Tuning an antibody Fv against a bacterial DUF4878 domain-containing protein

This site poses a problem of mixed chemistry. It consists largely of beta strands in which aromatic and aliphatic side chains lie among acids and bases, so a binder has to cover greasy patches without stranding the charges beside them.

The target, a bacterial DUF4878 domain-containing protein or one domain of it: MAIFMNKKTLFLILAFTFLVSSCGGRLPSTTRSQHLIQHYFKKYAKKYPETIYGQNKLKKVEIENREEIRKHFVSVEAYIVLEDGNLRKIYATLEKKSLGWKFFSWEDATGL

The starting Fv: VH: EVQLVESGGGVVQPGGSLRLSCAASGFTISSYYMSWIRQAPGKGLEWVSGIQRGSGSTYYRDSVKGRFTISRDNSRKTLYLQMNSLRAEDTAVYYCARAFSRYFLRGAFGYWGQGTTVTVSS VL: DIVMTQTPLSLPVTPGEPASISCRSNQDLDNPENQGRFEWYLQKPGQSPRLLIYKVPIQASGVPDRFSGSGAGTDFTLRISRVEAEDVGVYYCMQSLEYPLTFGQGTKVDIK

Backbone model:
Amino acid sequence: MAIFMNKKTLFLILAFTFLVSSCGGRLPSTTRSQHLIQHYFKKYAKKYPETIYGQNKLKKVEIENREEIRKHFVSVEAYIVLEDGNLRKIYATLEKKSLGWKFFSWEDATGL
Amino acid sequence: EVQLVESGGGVVQPGGSLRLSCAASGFTISSYYMSWIRQAPGKGLEWVSGIQRGSGSTYYRDSVKGRFTISRDNSRKTLYLQMNSLRAEDTAVYYCARAFSRYFLRGAFGYWGQGTTVTVSS
Amino acid sequence: DIVMTQTPLSLPVTPGEPASISCRSNQDLDNPENQGRFEWYLQKPGQSPRLLIYKVPIQASGVPDRFSGSGAGTDFTLRISRVEAEDVGVYYCMQSLEYPLTFGQGTKVDIK
Repeated sequence: MAIFMNKKTLFLILAFTFLVSSCGGRLPSTTRSQHLIQHYFKKYAKKYPETIYGQNKLKKVEIENREEIRKHFVSVEAYIVLEDGNLRKIYATLEKKSLGWKFFSWEDATGL
Repeated sequence: EVQLVESGGGVVQPGGSLRLSCAASGFTISSYYMSWIRQAPGKGLEWVSGIQRGSGSTYYRDSVKGRFTISRDNSRKTLYLQMNSLRAEDTAVYYCARAFSRYFLRGAFGYWGQGTTVTVSS
Repeated sequence: DIVMTQTPLSLPVTPGEPASISCRSNQDLDNPENQGRFEWYLQKPGQSPRLLIYKVPIQASGVPDRFSGSGAGTDFTLRISRVEAEDVGVYYCMQSLEYPLTFGQGTKVDIK
């Protein structure tokens, strides 16, 4: 729909949509979940260069499911795609803190 | 409502066999990590065996490997522990336990049955 | 096998006061691929065990806020901020990092 023709109007709509997404649920958005996991594993790869994550660059993270497990804690089912084509499945735990969602922990679920 | 009910315990002589059952309701048993955990009289908790969600990979403490077999039957909604070559040290209350969420692949036992008693004595 | 050692083994308590139980493993439980594989359970007299804390410090559903878990590496603590009469029983720590899963010996908490 091509209703909005100027940059200020488009910016306000994008800002409003982003704010509604950020405030709208008890779950982190798919995009926020991807970002938290990507950020964590890029740091993890540097800290643990001997691992599959350290030896292969992260290409993308795909979110399959998000489920609240306790107040302020969400489990995220995700796939990590490495540049060599290796596919890793993880269950990540995200924690909602006063300043937003943070990466808490993870476990490898490849093969499940 | 998730429920776990163990049965099949009893008194058996050393070298004997028993099959424990854990009737599950309120969930699909192949969707969760499940285990048998035992407690000898006056003693602490001891993990015995586990079975992974989905794949059904099985795990055992060393003292029961080759003697005990964990299994499940989705159509009967039942987890089993086949116990062969029983020894006096296997005397315990046996609990069936399930991970509280499908996203926890080991431990985090949020649901327990009431236990069933196995006594191995001559 | 990972050995979990609890202290104290017996803990007399006064209602209304804080209490803590320590659990130490003989191996570092900080595994980069399976973080937070440490748990606390309570077995009240005549009852089956109940999960209190998993992936330290996450409380299980329905567990009162007075229970909290902390720790990392080899040293973990369960704290009860204000003990109540219903908190009596035997407390067990457990590691779920490696097979076989192993419990501590238990800490019996009784009212003085």

All structures and outcomes here are model predictions that have not been verified by experiment. Binder residues are marked HC (heavy chain) or LC (light chain) and numbered sequentially along each chain, with no antibody numbering scheme. Unmarked residues belong to the target.

The first variant, HC F100M/Y103K/L105F in CDR-H3, scored far below the starting design. HC Y103 had hydrogen-bonded to N65 and lain against E67, S75, E77 and Y91, while HC L105 met Y91, A109 and L112, and HC F100 grazed I69. The model could not place the variant reliably, so the damage could not be traced to one mutation.

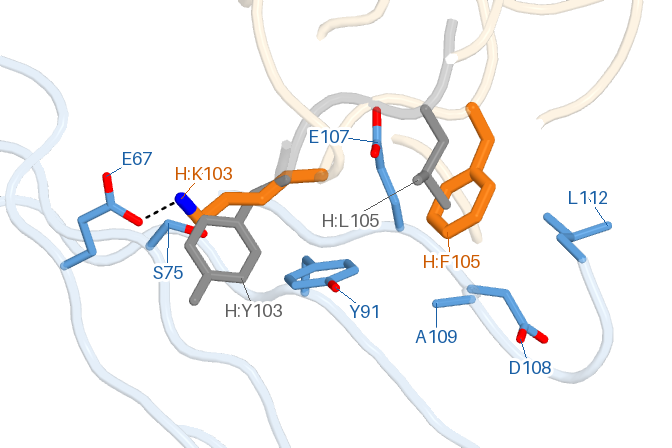
HC Y103K and L105F near E67, S75, Y91 and L112, with old side chains gray, new ones orange and target residues blue. These views use one predicted model apiece and draw its polar contacts as dashes; a bond that most other predictions lack is treated as absent in the text.

HC Y103F with LC P32E/I58T gave a far poorer predicted binder, again without a trustworthy pose. LC P32 in CDR-L1 had rested on Y44 and Y48, and LC I58 in CDR-L2 on R70, F73 and F104. Putting polar groups at both aromatic patches may have been costly.

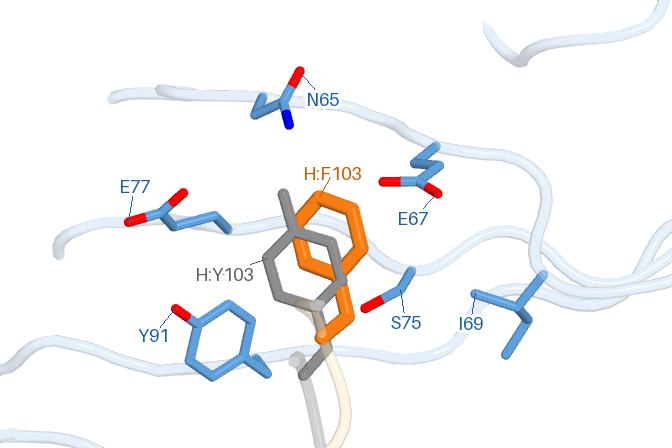
HC Y103F among N65, E67, S75, E77 and Y91.

With HC S101G, the modelled interaction got stronger, making this the running best. The serine had no persistent contact, and glycine only brushed E67. However, the HC R102 backbone gained a hydrogen bond to E67, and HC R53 in CDR-H2 formed a salt bridge with E77 despite nearing K89. Glycine probably let the loop settle into a better fit.

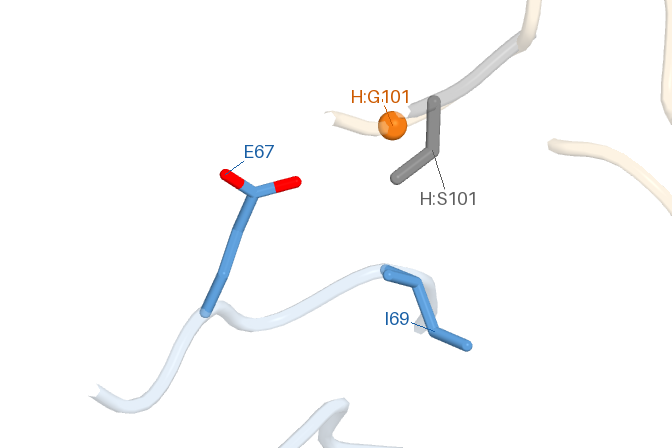
HC S101G beside E67 and I69.

HC S55M/Y103V with LC Q35I scored far below that design. The valine reached only S75 and Y91, isoleucine lost the hydrogen bonds LC Q35 had made to Y40 and W106, and methionine gave up a faint touch on G111 and L112. The new links to E67 and E77 vanished too.

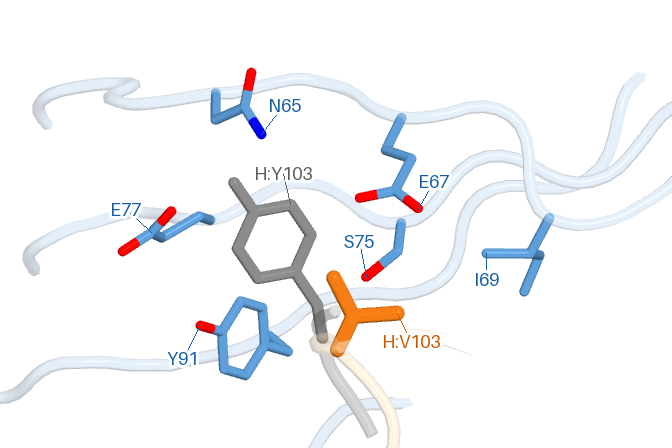
HC Y103V with N65, E67, S75, E77 and Y91.

HC Y103F alone was a better predicted binder and became the running best. The hydrogen bond to N65 went, but the ring still covered N65, E67, S75, E77 and Y91. Apparently the flat ring mattered, while the hydroxyl did not repay the cost of shedding its water. This also cast suspicion on the LC mutations that had accompanied it earlier, although that variant lacked HC G101.

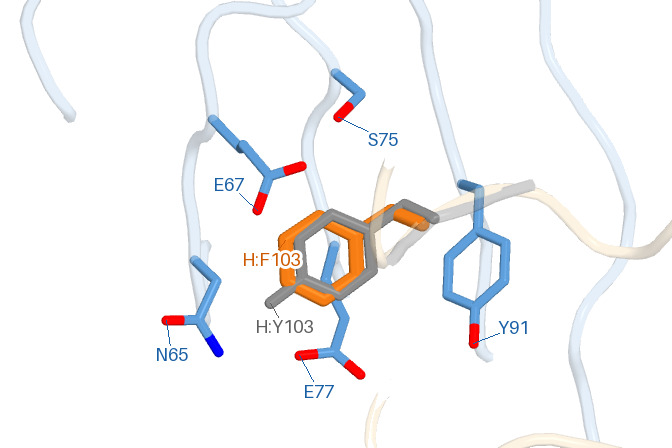
HC Y103F against N65, E67, S75, E77 and Y91.

Next came HC L105V with LC G36K/Q59R, which strengthened the modelled interaction and was carried forward. The leucine had by now been only loosely in contact, whereas valine sat against Y91, E107, A109 and L112. LC K36 added packing on F104 and S105. LC R59 kept the backbone hydrogen bond to R70 but traded the other for a nearby like charge. Improved packing may have outweighed that repulsion.

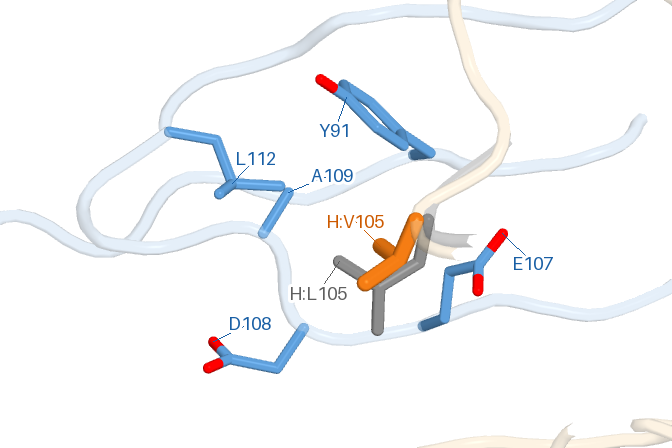
HC L105V near Y91, E107, A109 and L112.

LC E33P scored below the running best. The new proline took over the contacts of LC P32 with Y44, Y48 and W106, and the backbone hydrogen bond from LC position 33 to D108 was lost. The loop seemed to have slipped by a residue, and proline has no backbone NH to donate.

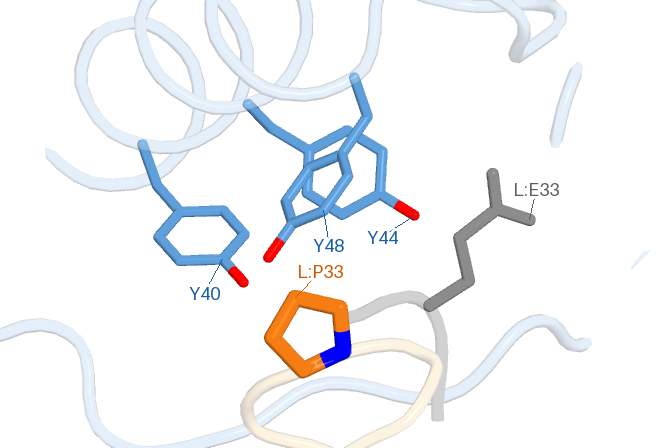
LC E33P near Y40, Y44 and Y48, with the old binder laid onto the new pose.

For HC R102N with LC R37T/I58F, the modelled interaction was far weaker, and no dependable pose emerged. The arginines had formed salt bridges with E67 and E107, respectively, which neutral side chains cannot replace. Phenylalanine may also have crowded the spot that LC I58 filled.

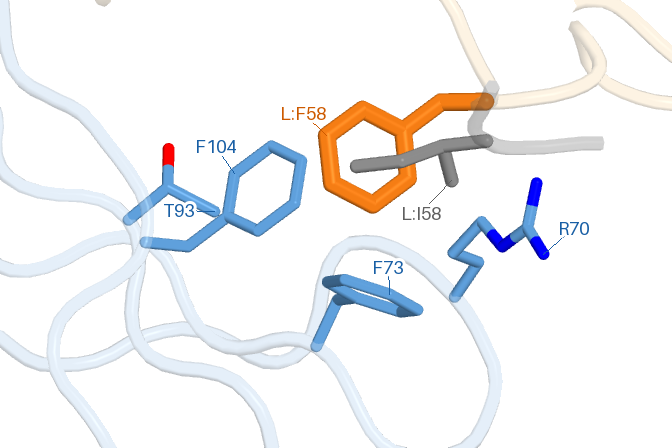
LC I58F beside R70, F73, T93 and F104.

LC P32D made a poorer predicted binder. Aspartate hydrogen-bonded to Y44 but let go of Y48 and W106, and neighbouring LC residues lost hydrogen bonds to Y40, W106 and D108. Proline likely both suited the tyrosine rings and held the loop in shape.

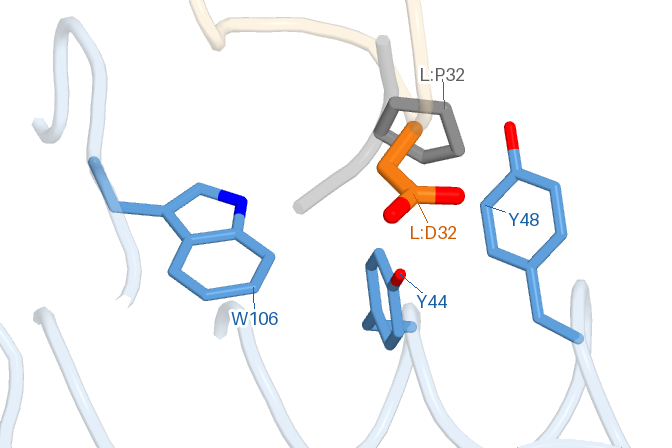
LC P32D with Y44, Y48 and W106.

HC F100V scored above the running best and replaced it. The phenylalanine had leaned on I69, valine made no lasting contact, and the salt bridge from LC K55 to E107 disappeared. These losses do not explain the gain, which might reflect an effect on loop shape.

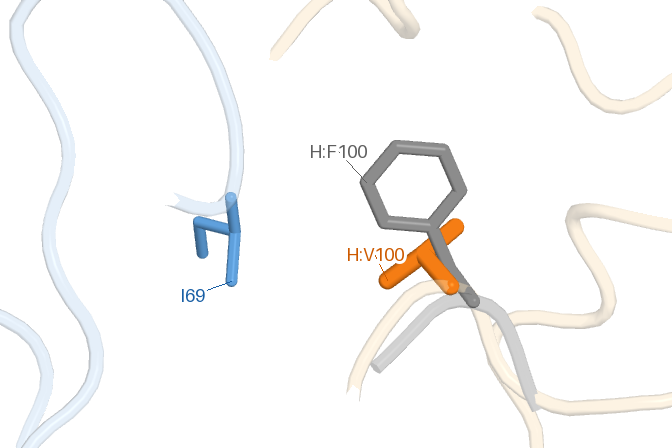
HC F100V near I69.

HC Q52T in CDR-H2 left the modelled interaction about the same and was not kept. Either side chain lay against L112. HC S55 gained contact there and HC R53 was no longer close to K89, without evident benefit.

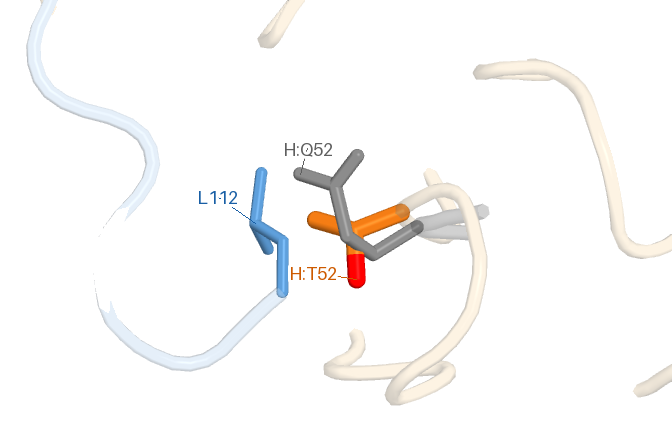
HC Q52T beside L112.

Combining HC G101Y/F103Y with LC E33Y produced a far poorer predicted binder. HC Y101 reached E67, I69 and S75, but HC Y103 retained only Y91, HC R102 lost its hydrogen bond and packing with E67, and HC R53 lost E77. LC Y33 merely grazed Y40, abandoning W106 and D108. The bulky ring at HC position 101 plausibly displaced its neighbours.

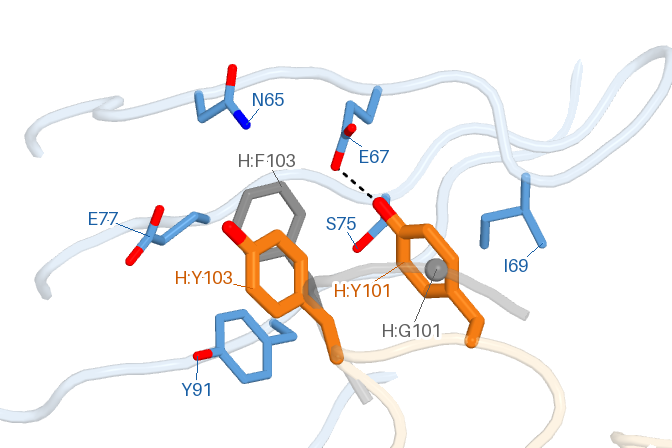
HC F103Y and G101Y among N65, E67, I69, S75, E77 and Y91.

The modelled interaction weakened with HC R53K and LC N34E/K55D. HC K53 kept the hydrogen bond to Y91 but not the salt bridge to E77, and LC D55 only skimmed T93, where lysine had packed. LC E34 paired with K47 and Y40, but CDR-L1 lost its hydrogen bonds to D108. The new ion pair apparently could not make up for these losses.

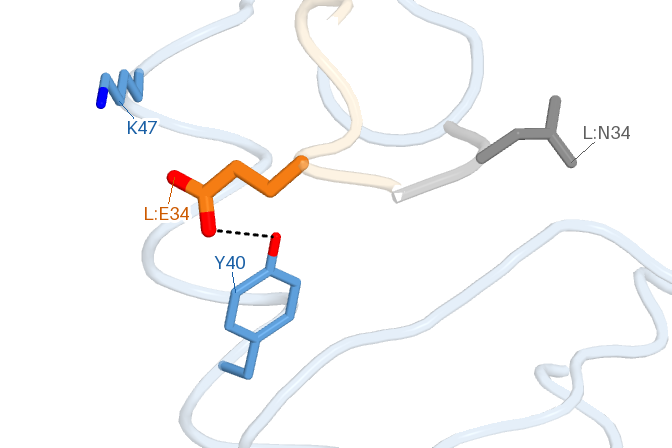
LC N34E near Y40 and K47, with the old binder laid onto the new pose.

The reversion LC K36G scored level with the running best, which kept its lysine. Packing on F104 and S105 vanished at no clear cost, suggesting that the earlier gain owed more to HC L105V, LC Q59R or both.

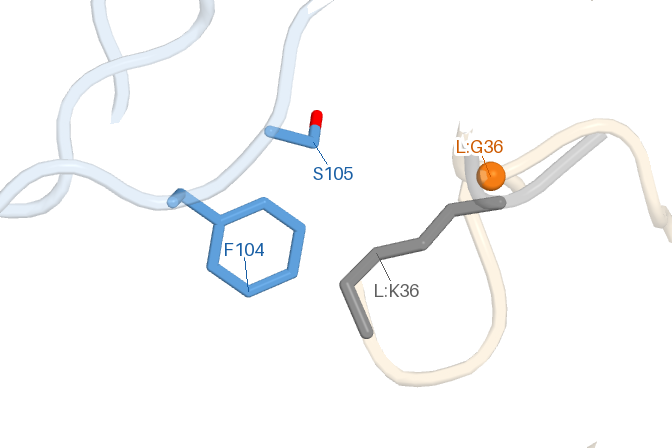
LC K36G beside F104 and S105.

LC S61A in CDR-L2 was neither a better nor a poorer predicted binder, and was dropped. Serine had brushed I69 and R70, and alanine brushed only R70, as might be expected at the rim of the interface.

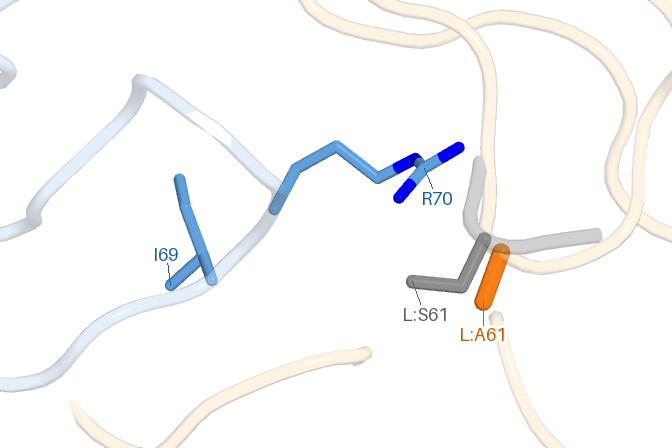
LC S61A near I69 and R70.

HC R53S/V105Y with LC P32G fell far below the running best. Serine reached neither E77 nor Y91, tyrosine kept most of the valine's partners but missed A109, and glycine hardly met Y44 and Y48. CDR-L1 also lost hydrogen bonds to Y40 and D108. Several anchors were disturbed together, so their shares were unclear.

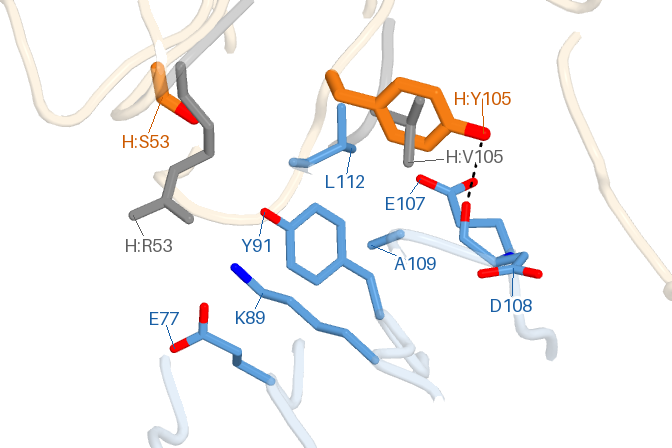
HC V105Y and R53S with E77, K89, Y91, E107, A109 and L112.

HC G101D made the modelled interaction far weaker. Aspartate only grazed I69, while HC R102 lost its hydrogen bond and packing with E67 and HC R53 lost E77. This undid the contacts that had arrived with glycine, probably because the larger, negative side chain fitted badly beside E67.

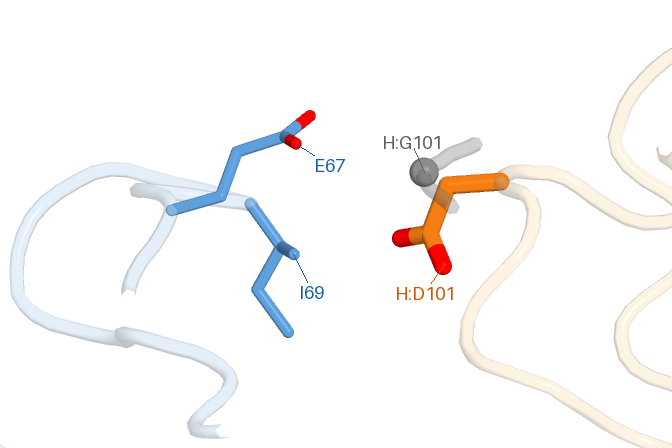
HC G101D near E67 and I69.

The best design overall carried HC F100V/S101G/Y103F/L105V and LC G36K/Q59R. It was a far better predicted binder than the start, with a confidently modelled interface.

Its sequence: VH: EVQLVESGGGVVQPGGSLRLSCAASGFTISSYYMSWIRQAPGKGLEWVSGIQRGSGSTYYRDSVKGRFTISRDNSRKTLYLQMNSLRAEDTAVYYCARAVGRFFVRGAFGYWGQGTTVTVSS VL: DIVMTQTPLSLPVTPGEPASISCRSNQDLDNPENQKRFEWYLQKPGQSPRLLIYKVPIRASGVPDRFSGSGAGTDFTLRISRVEAEDVGVYYCMQSLEYPLTFGQGTKVDIK

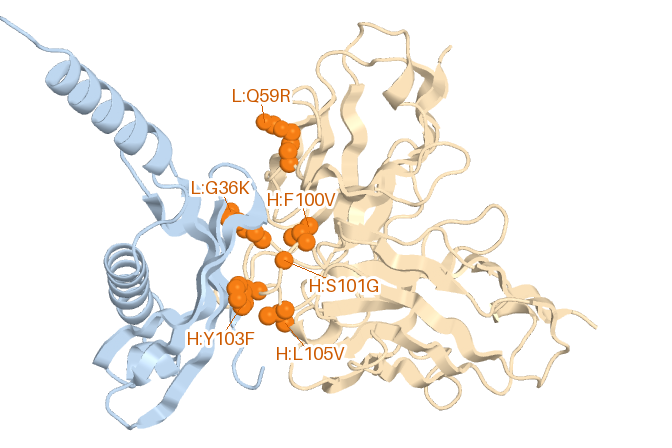
The final complex, with the target pale blue, the binder pale orange and side chains that differ from the start as orange spheres.

Against this target, the predictions favor phenylalanine at HC 103 over the strand surface from N65 to Y91, with glycine at HC 101 and valine at HC 100. The best design also had a compact hydrophobe at HC 105, and nonpolar contacts from HC F104 to I69 and from LC I58 to F73 and F104. Arginines at HC 53, HC 102 and LC 37 matched E77, E67 and E107, although they were only ever replaced in combination with other mutations.

In CDR-L1, the predictions favor proline at LC 32 against Y44 and Y48, followed by residues that preserve the hydrogen bonds to Y40, W106 and D108. HC 52, LC 36 and LC 61 tolerated the swaps tried. They disfavor acid or bulk at HC 101, losing the ring at HC 103, an acid at LC 32 and proline at LC 33. An added hydrogen bond or salt bridge did not help when the neighbouring contacts were lost with it.